Mutating a nanobody against a DUF4440 domain-containing protein

The target was a DUF4440 domain-containing protein from Pseudomonadota: MNIDEPEALASLTEASDAYEAALQDNDLDKMDQLFWDDFRTTRFGVRENLHGIAEIREFRIQRPGGAPARDNLRRTITVFGPDHGHCAIEFRYRGNGALGRQTQMWVRLDGAWRVIGAHISLLPA

The starting nanobody, numbered sequentially along its chain, was: EVQLVESGGGLVQAGESLRLSCAASGSLSGIREAGWYRQPPGKQREGVAAITRSDVTGYAESVKGRFAISKANAKNTVYLQMNSLRPEDTAVYYCKVSLGRSSYWGQGTQVTVSS

This is the structural model for those sequences.
Amino acid sequence: MNIDEPEALASLTEASDAYEAALQDNDLDKMDQLFWDDFRTTRFGVRENLHGIAEIREFRIQRPGGAPARDNLRRTITVFGPDHGHCAIEFRYRGNGALGRQTQMWVRLDGAWRVIGAHISLLPA
Amino acid sequence: EVQLVESGGGLVQAGESLRLSCAASGSLSGIREAGWYRQPPGKQREGVAAITRSDVTGYAESVKGRFAISKANAKNTVYLQMNSLRPEDTAVYYCKVSLGRSSYWGQGTQVTVSS
């Protein structure tokens, strides 16, 4: 098993960049395109557990203004073979300074990277 | 169909630099990614560096910090700047471009690094 092959690493990094930009801009269509369109997709947030793409879509629609503005402090991307990857981000919310972390499991399906699972949590004050 | 021609290989001493070029016969503006691979003597071909359409790069750990990939879309050319060369960098270097569902390879250029 090849770890961090340059092609897979570059392409997942590009997909991760696109997702982070979409999150900052609250671009619902772009975030949805980067998530796996499946009932098995999960997103566990600071205050919610979302099971399946339908719940994730509804959550984003009902969150006016989107996620709080944040600065990403550190991002670690690792790819395993051509089609699997992990992205870990440490971040800080601009409004209150809270420190958090985000992890995402990515798979490449038919040449396109999709998040199949995501977890977001805050560190205690 | 895209044809790729590598150039810039040669014999150099350890610690020196080389710049490889890969000229494409067609436009690079539509690529998914381009990259450099190498085949050391008696070993399998391995990935060295890759660059996406939006200029996001990836590097093998063994070359990170020493090699830099770039492209010039106006010249339909992909480059590999190789600094601080070591004898273990000795290999035939191949350019690869991915366009749609197809990949295209160059013929390779020899890089030999003597101690």
């Amino acid at each position: 098993m090849n770890i961090d092959e340059p092609e897979a690493l570059a392409s997942l990094t590009e997909a991760s960049d696109a997702y982070e930009a979409a999150l900052q801009d609250n671009d619902l269509d772009k975030m949805d395109q980067l998530f796996w369109d499946d009932f098995r997709t999960t997103r566990f947030g600071v205050r919610e557990n979302l099971h399946g793409i339908a719940e994730i879509r509804e959550f984003r629609i009902q969150r006016p203004g989107g996620a709080p503005a944040r600065d990403n402090l550190r991002r670690t991307i690792t790819v395993f073979g051509p089609d699997h990857g992990h992205c870990a981000i440490e971040f800080r919310y601009r409004g209150n300074g809270a420190l958090g972390r985000q992890t995402q499991m990515w798979v490449r399906l038919d040449g396109a990277w999709r998040v199949i699972g995501a977890h977001i949590s805050l560190l205690p004050a | 169909e895209v044809q790729l021609v590598e150039s810039g290989g040669g014999l150099v001493q350890a610690g020196e630099s080389l710049r490889l070029s890969c000229a494409a016969s067609g436009s690079l503006s539509g690529i998914r990614e381009a990259g450099w691979y190498r085949q050391p003597p008696g070993k399998q071909r391995e990935g060295v560096a890759a660059i996406t359409r939006s200029d996001v790069t990836g590097y093998a750990e063994s070359v990170k910090g020493r090699f830099a990939i770039s492209k010039a879309n106006a010249k339909n050319t992909v480059y590999l700047q190789m600094n601080s060369l070591r004898p273990e960098d000795t290999a035939v270097y191949y350019c690869k471009v991915s366009l749609g569902r197809s990949s295209y390879w160059g013929q390779g250029t020899q890089v030999t690094v003597s101690s």

All structures and binding changes described here came from computational prediction, and none was measured.

The first mutant, E33Q with T57S, ranked lower than the starting design, which served as the reference. In the nanobody's CDR1, Glu33 had packed against the target's Glu7 despite their shared negative charge, while Thr57 in CDR2 only grazed the target's Ala10. Glutamine removed that charge, yet the mutant could not be placed reliably on the target, and either mutation might have been responsible.

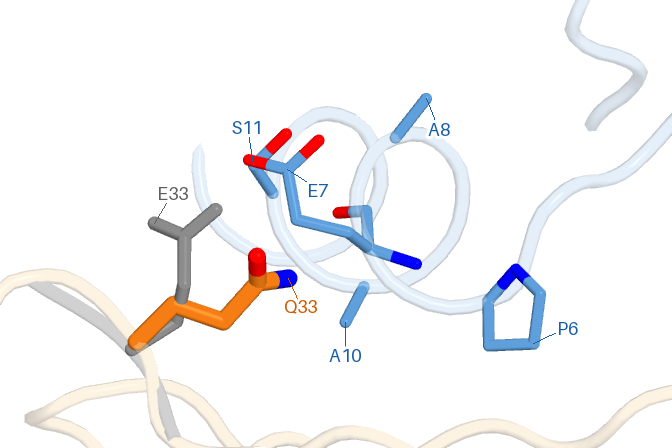
E33Q is shown near the target's Glu7, Ala10 and Ser11, with the old side chain gray, the new one orange and target residues blue. The close-ups each come from a single predicted structure, whose polar contacts are dashed; a bond that most other predictions lack is treated as absent in the text.

Combining S54H and V56N in CDR2 was predicted to impair binding. Ser54 had hydrogen-bonded to the target's Glu14 through both backbone and side chain, and Val56 had rested on Ala10, Thr13 and Glu14 of the same helix. No dependable complex emerged, perhaps because histidine was too bulky or asparagine too polar.

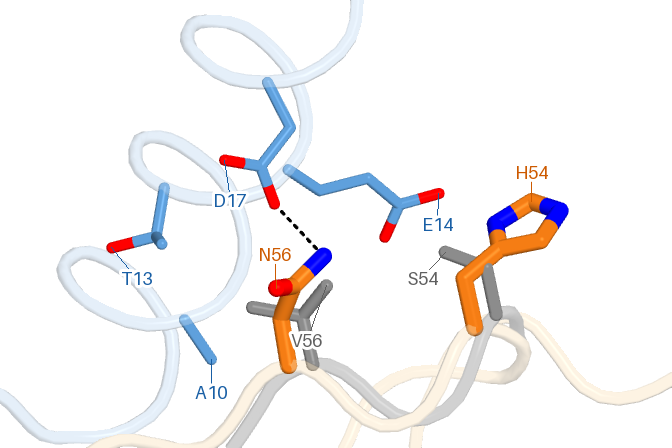
S54H and V56N are shown with the target's Ala10, Thr13, Glu14 and Asp17.

The CDR2 pair A50I and T52K also ranked lower. Ala50 had sat against the target's Pro6 and Glu7, while Thr52 packed on Ala10 and Glu14 and hydrogen-bonded to the latter. Lysine could in principle pair with glutamate, but both replacements added bulk where the chains already met, which may explain why the binding mode became uncertain.

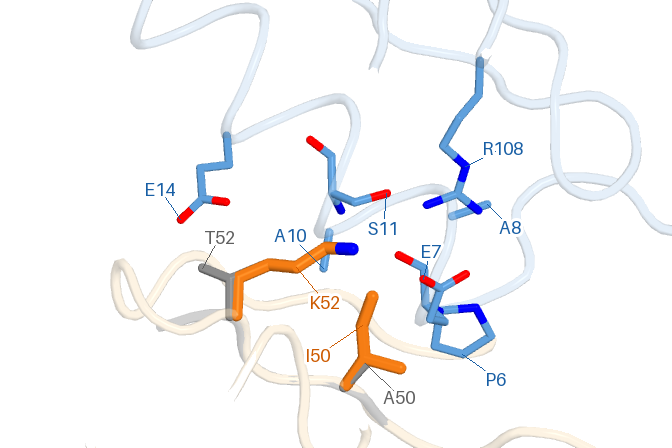
A50I and T52K are shown beside the target's Pro6, Glu7, Ala10 and Glu14.

A50K alone was expected to reduce affinity. It traded the methyl group lying against the target's Pro6 and Glu7 for a long, positively charged chain, and no credible placement was found. A nearby opposite charge probably counted for little without room for the side chain.

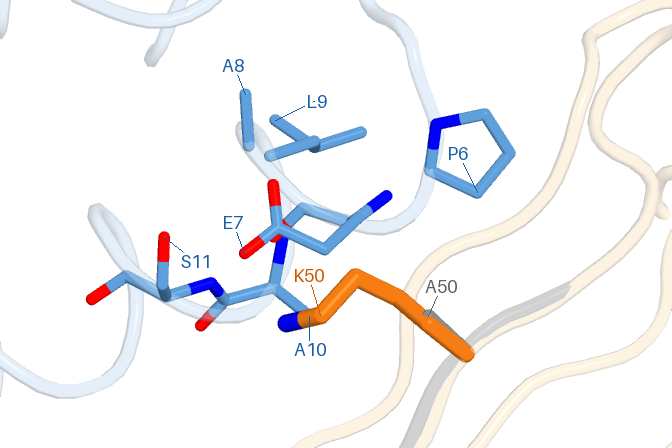
A50K is shown among the target's Pro6, Glu7 and Ala10.

With Y59W in CDR2, the nanobody ranked below the reference. Tyr59 had only brushed the target's Asp4, Pro6 and Leu9. The larger tryptophan left the complex poorly defined, a result that such light contacts did not explain.

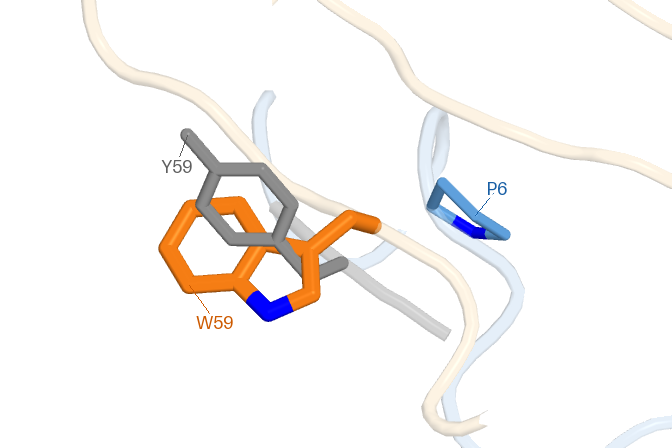
Y59W is shown next to the target's Pro6.

R32H together with E33D was predicted to impair binding. Both CDR1 residues had faced like charges on the target, Arg32 near Arg108 and Glu33 near Glu7. Histidine is mostly neutral, but aspartate kept the negative charge on a shorter chain. The mutant had no trustworthy orientation, and the two effects could not be separated.

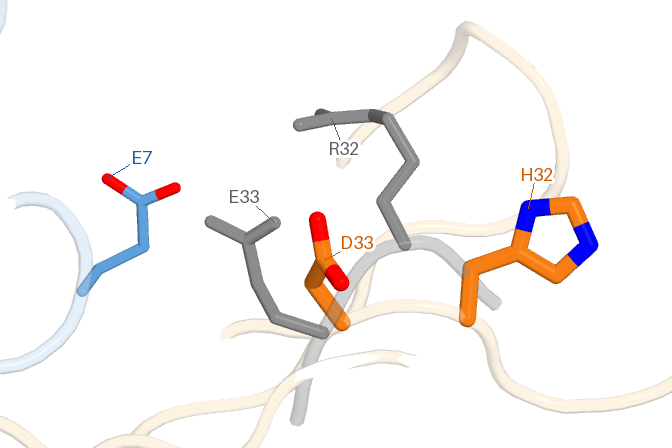
R32H and E33D are shown with the target's Glu7.

A mutant carrying A50L and T52H ranked lower. Leucine replaced the alanine on the target's Pro6 and Glu7, and a ring replaced the threonine bonded to Glu14. Its position on the target was unresolved, again consistent with crowding, though neither mutation could be blamed individually.

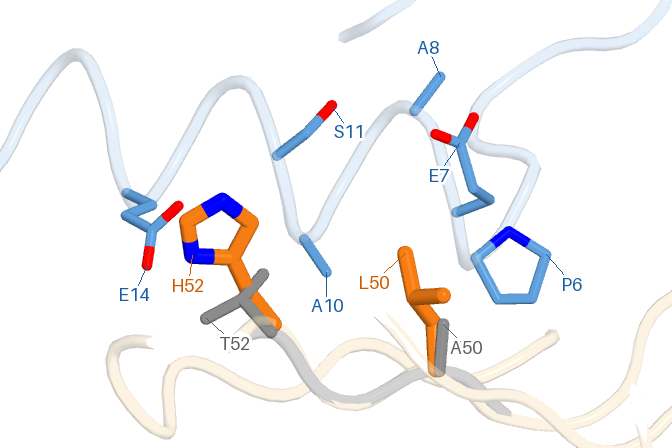
A50L and T52H are shown against the target's Pro6, Glu7, Ala10 and Glu14.

R32K was predicted to improve binding and became the new reference. Whereas Arg32 had stood close to the target's Arg108, Lys32 made light contact with Gly111 in a target loop. Lysine is also positive, so any relief from repulsion presumably came from where the charge sat.

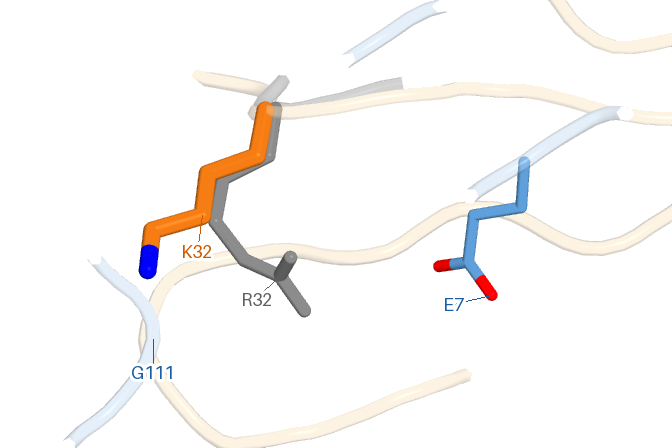
R32K is shown with the target's Glu7 and Gly111.

On this background, E33D was expected to reduce affinity sharply. In the reference, Glu33 packed on the target's Glu7 and now also hydrogen-bonded to the backbone of Ser11. Aspartate yielded no reliable complex. Being one carbon shorter, it probably gave up those contacts while keeping the unfavorable charge.

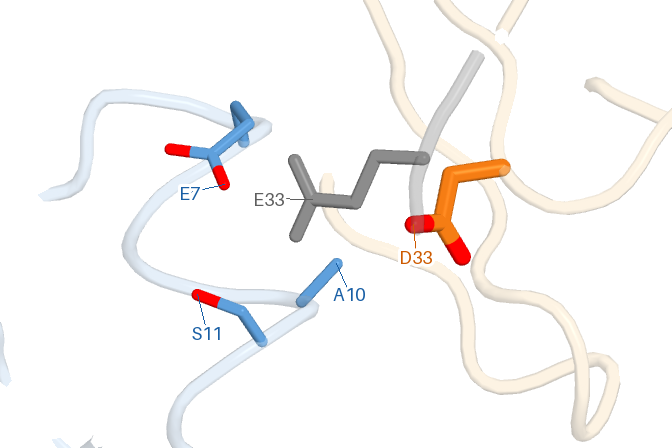
E33D is shown near the target's Glu7, Ala10 and Ser11.

Pairing E33D with T52V gave a mutant that ranked lower than the reference. Asp33 kept no consistent contact with the target. Val52, similar in shape to threonine but without a hydroxyl, lost the hydrogen bond to Glu14 yet packed on Ala10, Ser11 and Glu14. The drop was smaller than with E33D alone, suggesting that valine partly compensated, although it was never tested by itself.

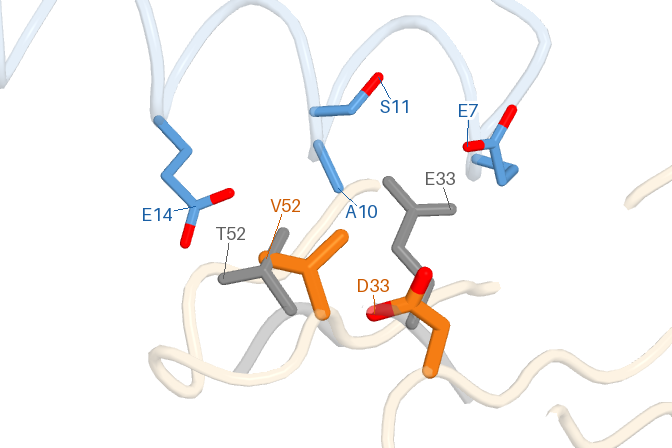
E33D and T52V are shown with the target's Glu7, Ala10, Ser11 and Glu14.

S54D was predicted to impair binding severely, and its placement was uncertain. Serine's hydroxyl can donate a hydrogen bond to a carboxylate such as the target's Glu14. A charged aspartate cannot, and it would be expected to repel that partner.

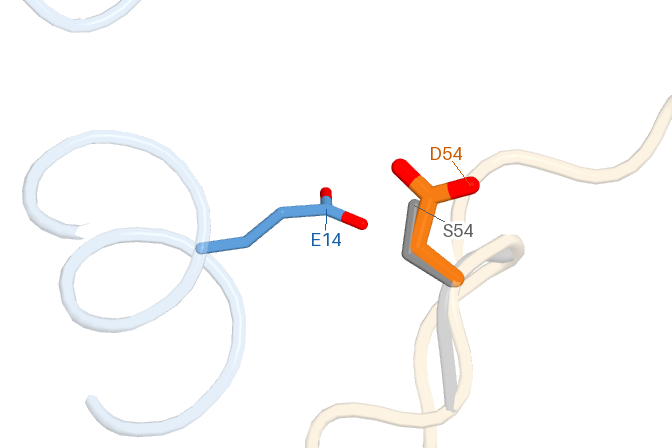
S54D is shown beside the target's Glu14.

V56I ranked far lower. Isoleucine added just one carbon to the valine that lay on the target's Ala10, Thr13 and Glu14, yet no convincing complex remained. The fit against this helix may have left little spare room.

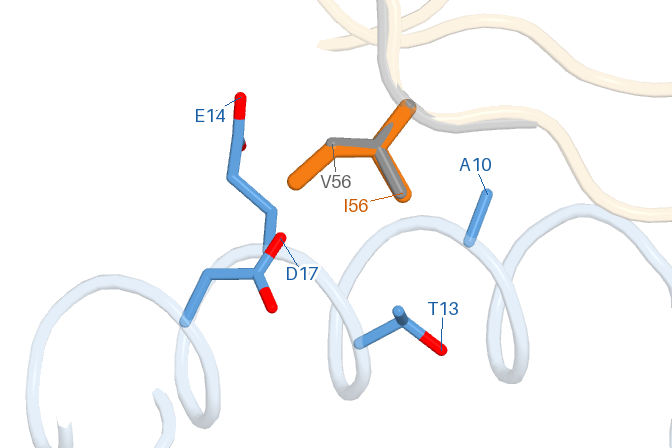
V56I is shown against the target's Ala10, Thr13, Glu14 and Asp17.

For V56S, a large reduction in affinity was expected. Serine is smaller and more polar than valine, so it likely could not cover the same patch of the target's Ala10, Thr13 and Glu14, and the binding mode was unresolved. Together with V56I, this suggested a need for nonpolar surface of a particular size.

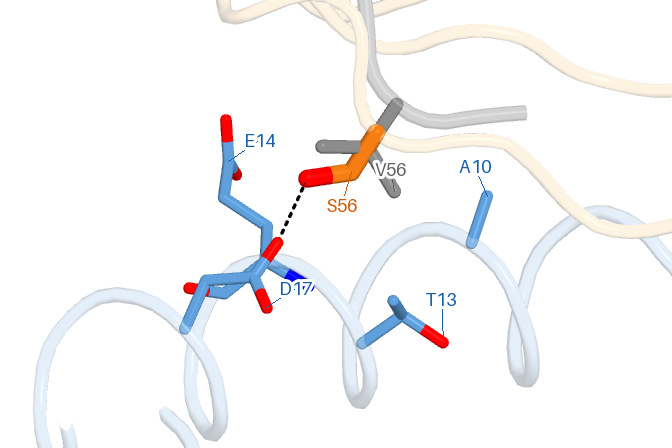
V56S is shown with the target's Ala10, Thr13, Glu14 and Asp17.

G58A in CDR2 was predicted to improve binding greatly, and it joined R32K in the reference. Gly58, lacking a side chain, had only skimmed the target's Pro6, Leu9 and Ala10, whereas Ala58 packed against them. The added methyl group plausibly filled a small hydrophobic gap. Alanine also restricts the backbone more than glycine, which may have helped.

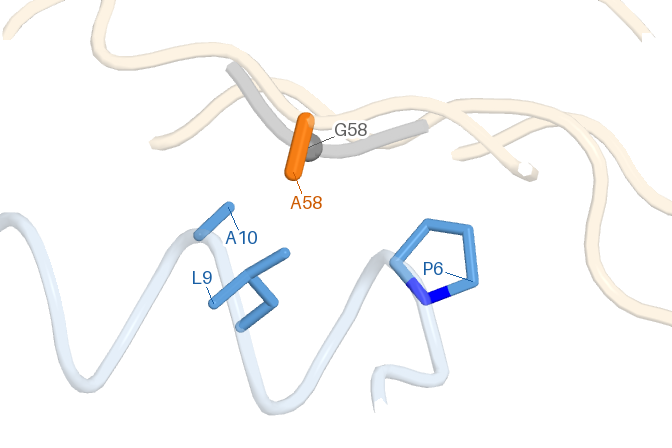
G58A is shown among the target's Pro6, Leu9 and Ala10.

Y59M ranked about level with the reference and was not kept. Tyrosine and methionine each made only glancing contact with the target's Pro6, so the aromatic ring seemed to contribute little at this edge of the interface.

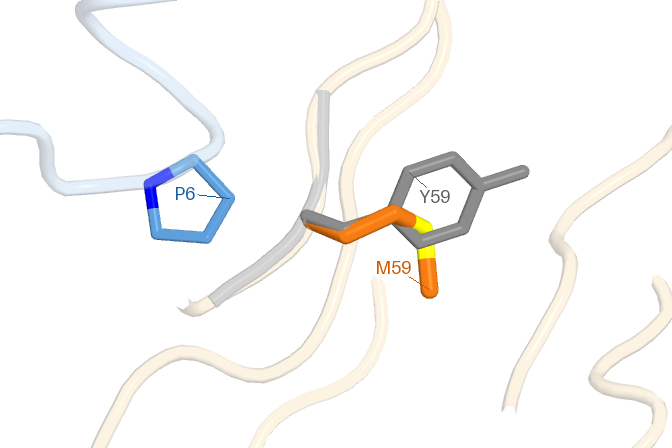
Y59M is shown beside the target's Pro6.

V56W was expected to reduce affinity markedly. Tryptophan is hydrophobic but far larger than the valine packed on the target's Ala10, Thr13 and Glu14, and the mutant could not be positioned with confidence. This agreed with a tight size limit at that spot.

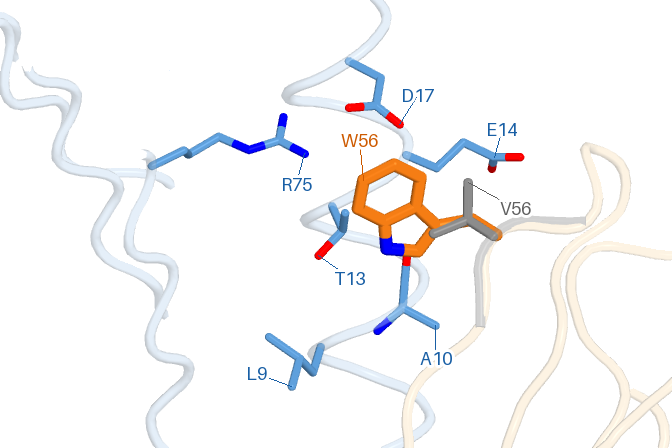
V56W is shown near the target's Ala10, Thr13, Glu14 and Arg75.

The A58W mutant ranked lower. Instead of lying on the target's Pro6, Leu9 and Ala10 as alanine had, Trp58 packed on Asp37, Asp38, Phe39 and Ile53 and hydrogen-bonded to the side chain and backbone of Asp37. These contacts belonged to a different binding mode, which suggested that the ring did not fit the original site.

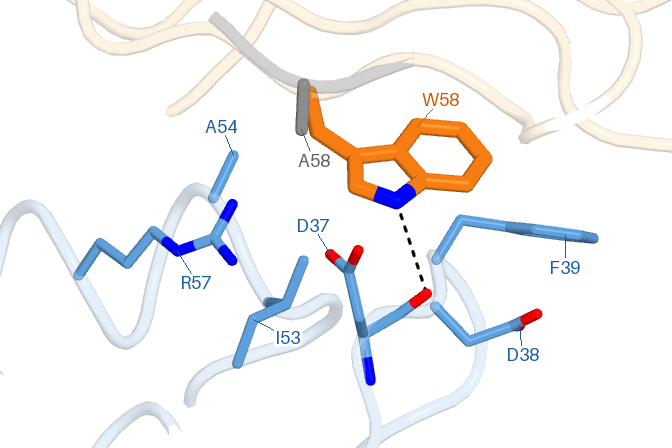
A58W is shown with the target's Asp37, Asp38, Phe39 and Ile53.

A58E was predicted to impair binding strongly and gave no well-defined complex. Glutamate would have brought a larger, charged group to the nonpolar patch formed by the target's Pro6, Leu9 and Ala10. The acidic residues nearby on the target probably made it less welcome still.

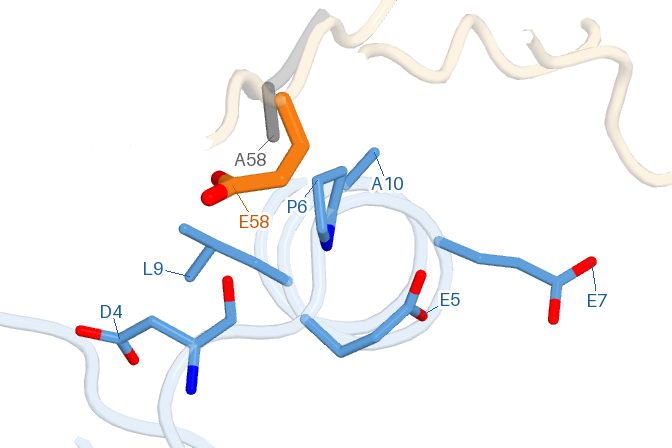
A58E is shown near the target's Asp4, Glu5, Pro6, Glu7, Leu9 and Ala10.

E33I combined with S102R was expected to enhance affinity, and both mutations were kept. Ile33 packed on the target's Glu7 as Glu33 had, but without the like charge. Position 102 in CDR3 made no lasting target contact as either serine or arginine, and a salt bridge between the nanobody's Lys96 and Glu7 was lost. Packing without repulsion was a plausible source of the gain, but neither mutation was tested alone.

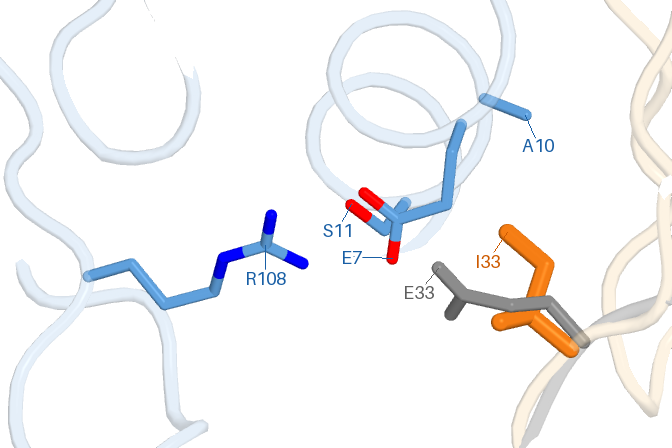
E33I is shown with the target's Glu7, Ala10, Ser11 and Arg108.

The best design carried R32K, E33I, G58A and S102R and ranked far higher than the start. Its interface was predicted with confidence, with Lys32 now hydrogen-bonded to the backbone of the target's Gly111. Its sequence was: EVQLVESGGGLVQAGESLRLSCAASGSLSGIKIAGWYRQPPGKQREGVAAITRSDVTAYAESVKGRFAISKANAKNTVYLQMNSLRPEDTAVYYCKVSLGRRSYWGQGTQVTVSS

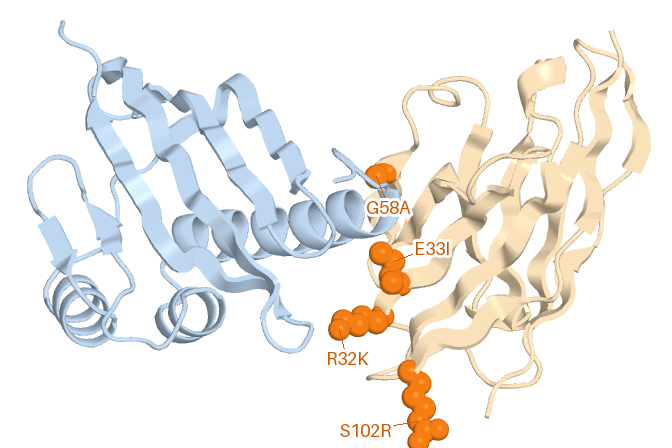
The whole final complex is shown with the target pale blue, the nanobody pale orange and the mutated side chains as orange spheres.

Overall, the predictions favored compact CDR2 side chains fitted closely to the target helix from Pro6 to Glu14. These were Ala50 on Pro6 and Glu7, Val56 on Ala10, Thr13 and Glu14, and Ala58 on Pro6, Leu9 and Ala10, with the hydroxyl-bearing Thr52 and Ser54 hydrogen-bonding to Glu14. In CDR1, they favored lysine at position 32, reaching the target's Gly111, and, less certainly, a nonpolar residue at 33 against Glu7. Position 59 accepted methionine but not tryptophan. The changes to avoid were added bulk at 50 and probably 52, either a larger or a smaller polar residue at 56, anything large or acidic at 58, and aspartate at 33 or 54, facing the target's glutamates.